Engineer: The target is the glycine cleavage T-protein (aminomethyl transferase) from Coxiellaceae: MLDYLIVFMPIYTIPLKHFTVIAINGANATTFLQGQLTCDVHKITETHGSLGACCDPKGRIIANFYIFRQKENYYFLLPKSMISFTLNHLKKYAVFSKVKLAVIDDFTTTIKPPVEIEIREIKENTWRALNIEVGLAWIYPQTTMSLIPQMINLQIWGALSFTKGCYIGQEIIARTHYLGKLKRHLYRADVISQSLPTPGDKLKNQKKQDVGMIIEVALKKNKEYKLLAVILDDGINKNVFLNQVLLKNVTAIPTKVEN

The starting nanobody, numbered sequentially along its chain, is: EVQLVESGGGLVQAGGSLGLSCSASGLTVPALFMGWYRQAPGKQREFVARIDVLGDANYADTVKGRFTISRDNAKNTVYLQMNSLKPEDTAVYYCSSEMVFGQIYWGQGTLVTVSS

Structure prediction before any mutation:
């Protein structure tokens, strides 16, 4: 029984080499983040973090991240490549709130998570493959401001609040949730490619029209890759190509909570 | 509500085999890891085996070569094949499901008794 109390805490799997942490602190940090982020920051405790995103006013994702807190400090876990984009966006609004933003270079020695939180080192390619399989997408510089949250299923990850007060980009995100029809969704696929596919690479139909974009890539074996991609739904009934190479096993990732 | 239900426990003679299964319901996404832990009377819960969503497995040293873990991601089900059972394997076996950035869920356990 006592061992169960210890194990109820979240366990983190963190790929230490290509992810980092931005720290956000200040007396107004909670109020500031509540207006900036898609998730409900009031639900974040020292024992319970959240996925979330920050968006532009049109609801396009600038960055997504895992958010947790320790005492008065909030921490964003995100790809290192997204530091500048995330800081530049948040700094525009941080001036009015007396909130400090800092990059934590060695967060495993600087941050003391709750006793029950385990940080696991994992190879970057393995992390990408695990994320592709569970359907968790990350924003990179090549894909920033190109997608709305529902295109990468942030709603099924608990990353979007539809019950909290106002935040930047909320109008488009809420309208898509209640009224809009989304034509682009997240898919899993395979490809055999001589060159390394990268996030942001365009997907085309046989007429060379854009039908999608690669979101995440993991190497399976010699020139064979797993992909997450956002693809136009009408386009999947036809052949989809990366650099004239046909994608295989194009499979939708579910967008609904199970009944 | 997420629920994990174990099955397959029971009484078995030393040297015998037993298969456990655990079905998870209420998950909105596949679990990152599914696994098995066990607790003998008067002892702390100990790790037995774990398998990630890609199918890569890890085992405790005490069960390597005798136990095999597998999972069916479509059914959110994990299995533990236990061979060459010893009296020391007698325990309540608990299924676990670990989410990316989420809570670990536990089953209520199934008793395995290995008699000599």
């Amino acid at each position: 029984m006592l061992d169960y109390l210890i194990v109820f805490m979240p366990i983190y799997t963190i790929p230490l080499k290509h992810f980092t942490v931005i720290a956000i602190n200040g007396a107004n940090a909670t109020t500031f983040l509540q207006g900036q982020l898609t998730c409900d920051v009031h639900k974040i405790t020292e024992t319970h973090g959240s996925l979330g995103a920050c968006c532009d006013p049109k609801g396009r994702i600038i960055a997504n991240f895992y958010i947790f807190r320790q005492k008065e400090n909030y921490y964003f876990l995100l790809p290192k490549s997204m530091i500048s984009f995330t800081l530049n966006h948040l700094k525009k609004y941080a001036v009015f709130s007396k909130v400090k933003l800092a990059v934590i270079d060695d967060f495993t020695t600087t941050i003391k998570p709750p006793v029950e939180i385990e940080i696991r080192e994992i190879k970057e390619n393995t992390w990408r493959a695990l994320n592709i399989e569970v359907g968790l997408a990350w924003i990179y510089p090549q894909t920033t401001m190109s997608l709305i949250p529902q295109m990468i299923n942030l709603q099924i990850w608990g990353a979007l609040s539809f019950t909290k007060g106002c935040y930047i980009g909320q109008e488009i995100i809420a309208r898509t949730h209640y009224l809009g029809k989304l034509k682009r969704h997240l898919y899993r696929a395979d490809v055999i490619s001589q060159s390394l596919p990268t996030p942001g690479d365009k997907l085309k139909n046989q007429k060379k029209q854009d039908v999608g974009m690669i979101i995440e890539v993991a190497l399976k074996k010699n020139k064979e890759y797993k992909l997450l991609a956002v693809i136009l739904d009408d386009g999947i009934n036809k052949n989809v190509f990366l650099n004239q190479v046909l994608l295989k096993n194009v499979t939708a990732i579910p967008t609904k909570v199970e009944n | 509500e997420v629920q994990l239900v174990e099955s397959g426990g029971g009484l078995v003679q030393a040297g015998g085999s037993l298969g456990l299964s655990c079905s998870a319901s209420g998950l909105t996404v596949p679990a990152l890891f599914m696994g098995w832990y066990r607790q003998a009377p008067g002892k702390q819960r100990e790790f037995v085996a774990r398998i990630d969503v890609l199918g890569d497995a890890n085992y405790a040293d005490t069960v390597k070569g005798r136990f095999t873990i597998s999972r069916d991601n479509a059914k959110n089900t994990v299995y533990l094949q236990m061979n060459s059972l010893k009296p020391e394997d007698t325990a309540v076996y608990y299924c676990s499901s670990e989410m990316v950035f989420g809570q670990i869920y536990w089953g209520q356990g199934t008793l395995v008794t290995v008699s000599s």

Analyst: Every structure and binding effect discussed here is computed, not measured.

Engineer: Binder P30 in CDR1 rests on target V134, and binder I104 in CDR3 on target I11. In your opinion, does P30Y with I104T push predicted affinity up or down?

Analyst: Down, so the starting design remains the template. The binder shifts, Y30 hydrogen-bonds to target R188, and T104 only grazes target F8 and P10. The new bond may not repay the lost hydrophobic contacts.

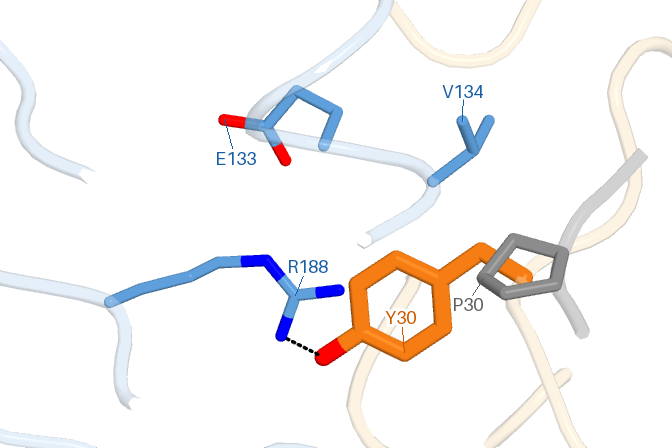
P30Y, with the old side chain gray, the new one orange, and target E133, V134 and R188 blue. These views use one predicted model apiece and draw its polar contacts as dashes; the description keeps to bonds found in a majority of the models.

Engineer: Binder L27 in CDR1 brushes target E258, while V53 in CDR2 lies against target L130, E133 and V134. Tell me what L27H with V53F does to modelled affinity.

Analyst: Lowers it sharply. No reliable pose emerges. Phenylalanine may be too bulky against that helix, though the histidine could also be responsible.

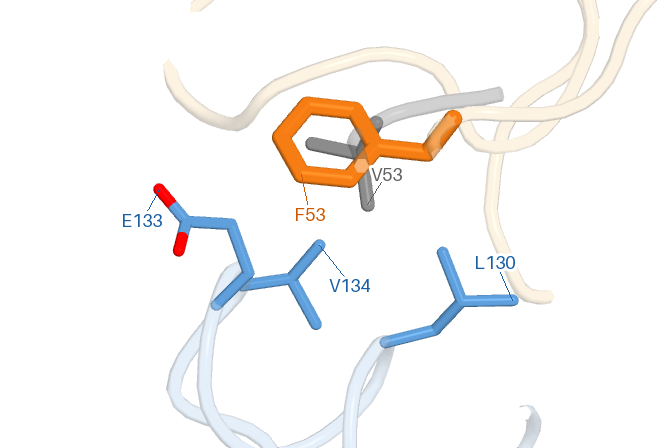
V53F beside target L130, E133 and V134.

Engineer: Again L27 starts out brushing target E258, and its CDR1 companion F33 skims target T13 and R120. Briefly: L27K plus F33W, and predicted binding?

Analyst: Impairs it greatly. The binder cannot be placed with confidence, so contacts offer no explanation. Both variants replacing L27 fare badly, but neither isolates it.

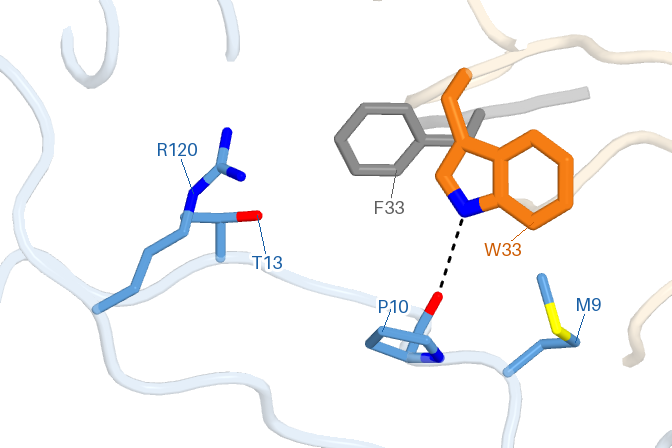
F33W with target M9, P10, T13 and R120.

Engineer: Binder V29 in CDR1 sits on target I156 and W157, and V100 in CDR3 just reaches target W127, V134, L136 and W157. Does V29M with V100P improve computed binding?

Analyst: No, it makes it far worse, with no dependable pose. Proline could distort CDR3, or the longer methionine could crowd its neighbors.

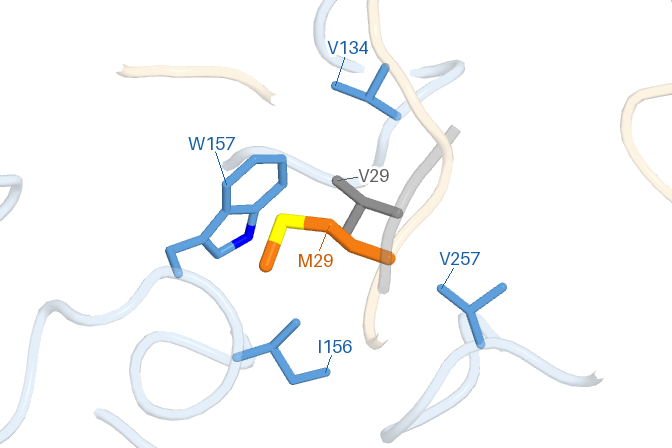
V29M among target V134, I156, W157 and V257.

Engineer: Binder R50 in CDR2 lies near the similarly charged target R120, V100 skims its hydrophobic patch, and I104 touches target I11. Would dropping the R50F, V100I, I104T variant mean missing a better binder?

Analyst: Yes, keep it; it is predicted to bind better and becomes the template. In a shifted pose, F50 meets target M9, I100 settles against target W127, V134, L136 and W157, and binder F101 gains target L136. T104 has no stable partner. Relieving charge repulsion and filling the patch with an extra methyl group are both plausible reasons, but I can't separate them.

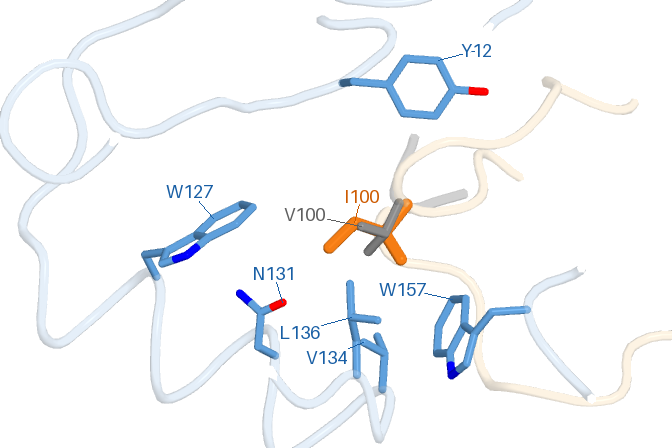
V100I with target W127, V134, L136 and W157.

Engineer: Binder L54 in CDR2 covers target A129, L130 and E133. F101 in CDR3 sits among target L51, Y66, L77, I117, W127, L136 and W138. Do you expect L54E with F101T to push affinity up or down?

Analyst: Far down, and no trustworthy pose remains. Threonine probably cannot fill that hydrophobic pocket, and glutamate would bring a negative charge near target E133.

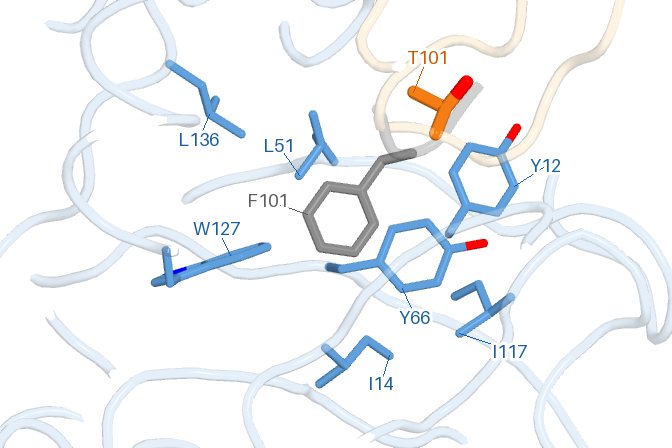
F101T laid onto the template's pose, with target L51, Y66, W127 and L136.

Engineer: In CDR3, E98 lightly touches target M9 and P10, and Q103 grazes target Y12. What do E98T and Q103E do to predicted affinity?

Analyst: Raise it, and both join the template. The pose shifts, with T98 brushing target M9 and E116, and E103 brushing target H48. Those light contacts explain little, but binder T104 now hydrogen-bonds to target E116. Perhaps moving the negative charge lets the loop approach that glutamate.

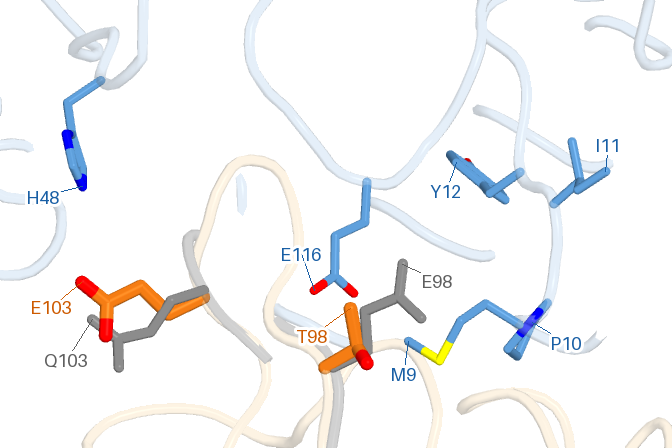
E98T and Q103E with target M9, P10, Y12, H48 and E116.

Engineer: Binder F101 occupies its pocket, and T104 has that bond to target E116. Briefly: F101Y plus T104V, and modelled binding?

Analyst: Impairs it severely. The binder shifts, and Y101 keeps target L51 and Y66 but loses L77, W127, L136 and W138. Binder I100 also loses target W127, while V104 moves to target M9. The pocket may resist a hydroxyl, and valine cannot make threonine's side-chain hydrogen bond.

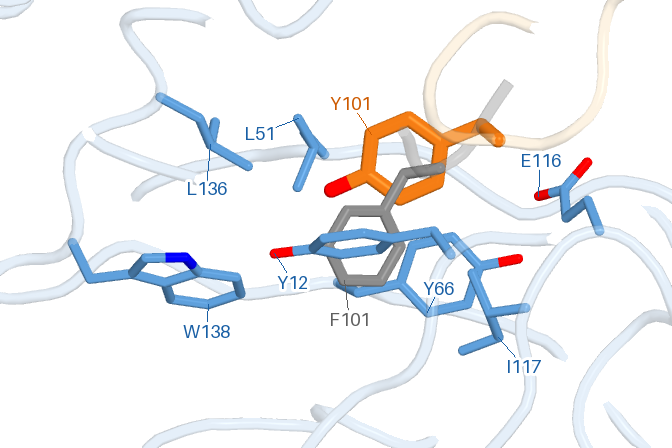
F101Y with target L51, Y66, I117, L136 and W138.

Engineer: Binder L32 in CDR1 contacts target I117 and L130, V53 lies on the target helix, and T104 bonds to target E116. Do L32A, V53Y and T104V improve predicted binding?

Analyst: No, they make it much worse. The binder adopts a different pose, where A32 makes only glancing contacts, Y53 trades target V134 for A129, and V104 rests on target I117. Shrinking one helix-facing residue while enlarging another probably spoils the fit, and the hydrogen bond goes too.

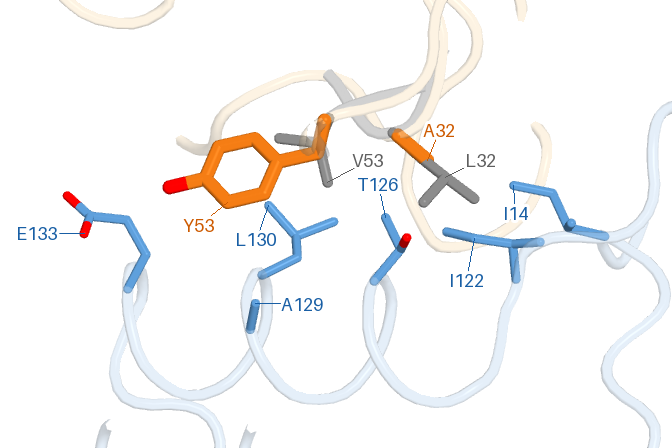
V53Y and L32A, with the old binder laid onto the new pose, near target I122, A129, L130 and E133.

Engineer: Binder I100 fills the patch around target W127 and W157, and T104 still holds target E116. If I drop I100N with T104H, do I miss a better binder?

Analyst: No, drop it; predicted binding declines steeply. In the shifted pose, N100 merely skims target I156 and W157, H104 meets target M9, and binder F101 loses target L77 and W127. Polar asparagine seems a poor match for this greasy patch, though losing T104 may contribute.

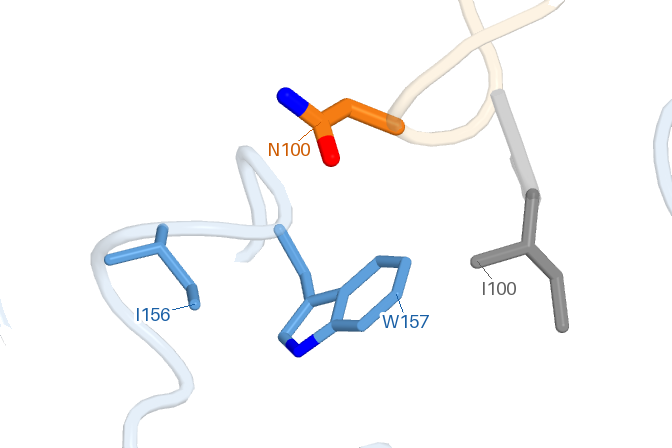
I100N, with the old binder laid onto the new pose, beside target I156 and W157.

Engineer: In CDR1, T28 leans on target V257, and A31 has no lasting contact. I'd welcome your opinion on whether T28G with A31P moves computed affinity up or down.

Analyst: Up, so both enter the template. G28 only brushes target I156 and V257, and P31 target V134. Binder F33 gains target I117, while framework Y37 loses target M9. The contacts don't clearly explain the gain; glycine's freedom and proline's rigidity might favor a suitable loop shape.

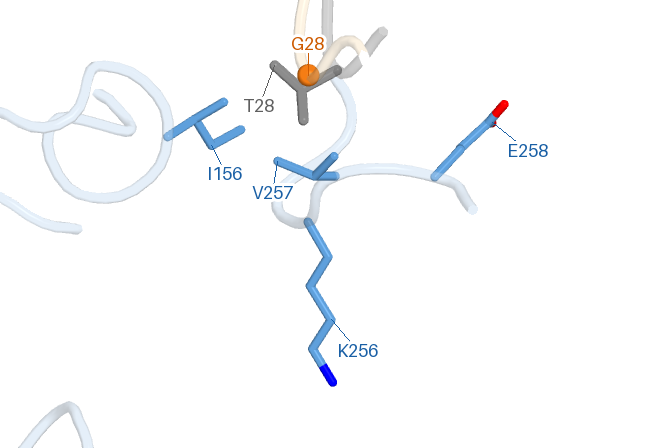
T28G with target I156, K256, V257 and E258.

Engineer: Binder D52 in CDR2 hydrogen-bonds to target Y12 and touches target L130, while F101 fills its pocket. Tell me what D52S with F101Q does to expected affinity.

Analyst: Lowers it drastically, leaving no credible pose. Glutamine would put a polar amide among hydrophobic residues, and serine may be too short to reach target Y12.

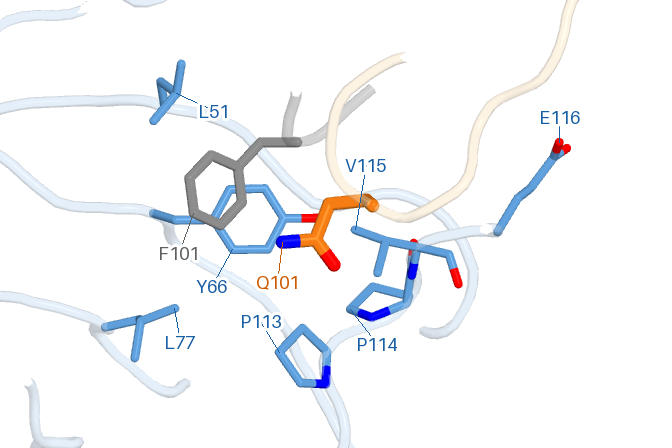
F101Q laid onto the template's pose, with target L51, Y66, L77 and E116.

Engineer: Binder L32 rests on target L130, I100 fills its patch, and E103 grazes target H48. Briefly: L32E, I100F and E103Y, and predicted binding?

Analyst: They impair it heavily. Without a reliable pose, I can only suggest that a charge against target L130 is costly, or that a ring fits position 100 poorly.

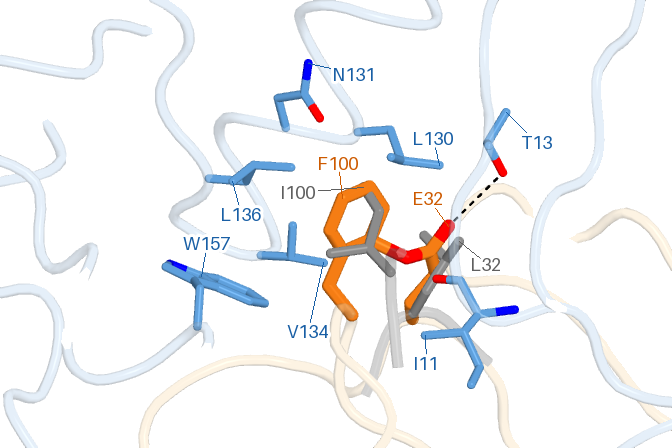
I100F and L32E with target L130, N131, V134, L136 and W157.

Engineer: Binder G26 in CDR1 shares a backbone hydrogen bond with target E258, and L54 covers target A129, L130 and E133. Does G26A with L54V improve modelled binding?

Analyst: No, it makes it worse. A26 loses that bond, V54 no longer reaches target A129, and binder D52 stops packing against target Y12, although V29 gains target I156. Glycine's flexibility and leucine's reach may both matter.

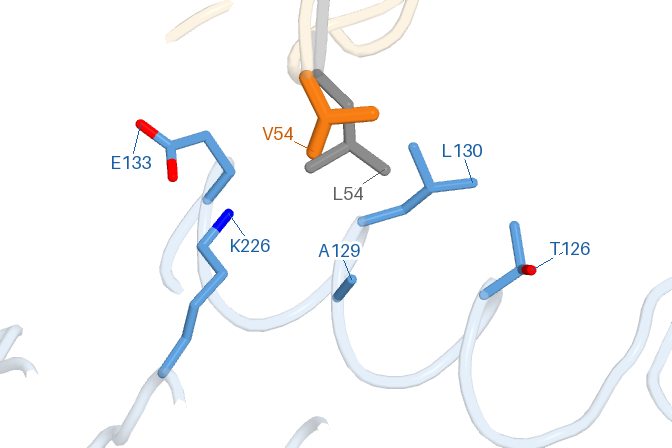
L54V beside target T126, A129, L130 and E133.

Engineer: Binder F50 lies on target M9 and I11, F101 is in its pocket, and T104 bonds to target E116. Would dropping the F50I, F101L, T104N variant cost me a better binder?

Analyst: No, drop it; computed binding falls a long way. The pose shifts, I50 and N104 make only faint contacts, and binder D52 loses its bond to target Y12. L101 touches target Y12, L51 and Y66 but misses the rest of the pocket, suggesting that hydrophobicity alone is insufficient there.

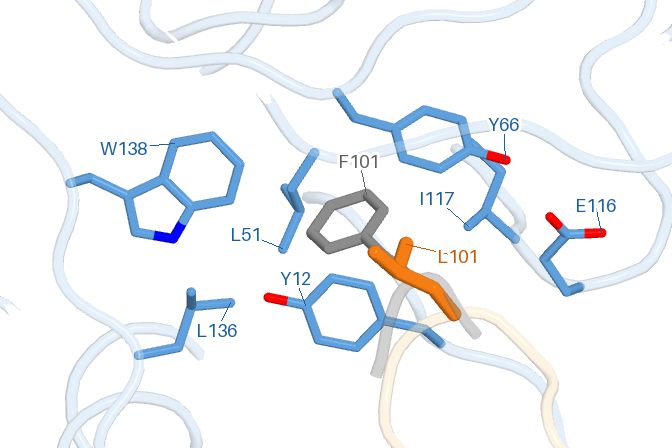
F101L with target Y12, L51, Y66, L136 and W138.

Engineer: Binder T98 has no regular partner, while I100 and F101 share target W127 and L136. Do T98V, I100F and F101W push predicted affinity up or down?

Analyst: Down, by a large margin. The pose shifts, and V98 still finds no partner. F100 lies on target L130, N131, V134 and L136, and W101 on target L51, Y66 and W157, so neither holds target W127. Binder E103 gains a hydrogen bond to target H48, but the larger rings probably cannot seat as their predecessors do.

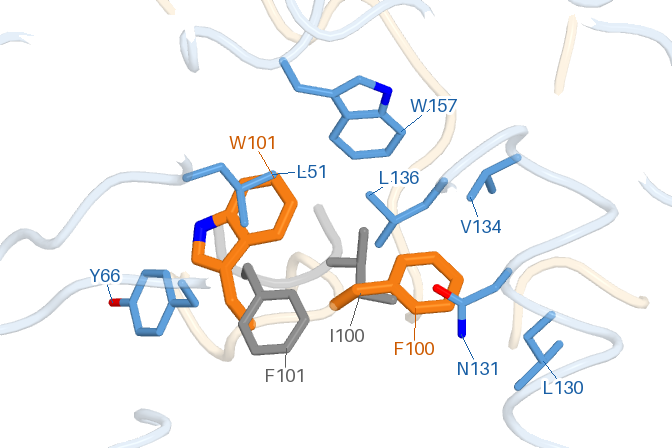
F101W and I100F with target L51, Y66, L130, V134, L136 and W157.

Engineer: Which design comes out best overall?

Analyst: The template carrying T28G, A31P, R50F, E98T, V100I, Q103E and I104T. It has a confidently modelled interface and is predicted to bind far better than the start: EVQLVESGGGLVQAGGSLGLSCSASGLGVPPLFMGWYRQAPGKQREFVAFIDVLGDANYADTVKGRFTISRDNAKNTVYLQMNSLKPEDTAVYYCSSTMIFGETYWGQGTLVTVSS

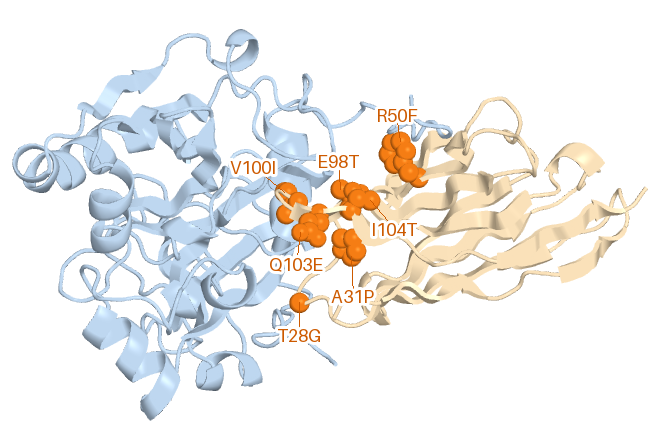
The final complex, with the target pale blue, the binder pale orange, and side chains that differ from the start as orange spheres.

Engineer: What does this target want from a binder?

Analyst: The predictions favor closely fitted hydrophobic side chains in CDR3: phenylalanine at 101 among target L51, Y66, L77, W127, L136 and W138, and isoleucine at 100 on the adjoining patch. Binder P30, L32, V53 and L54 cover the target helix from A129 to V134, and an uncharged F50 covers target M9 and I11. Hydrogen bonds surround this core, from binder T104 to target E116, binder D52 to target Y12, and binder G26 to target E258.

They disfavor polar or differently sized replacements for binder I100 and F101, aromatic rings at 53, and negative charges at 32 or 54. Since every variant combines substitutions, these preferences for individual positions remain inferences.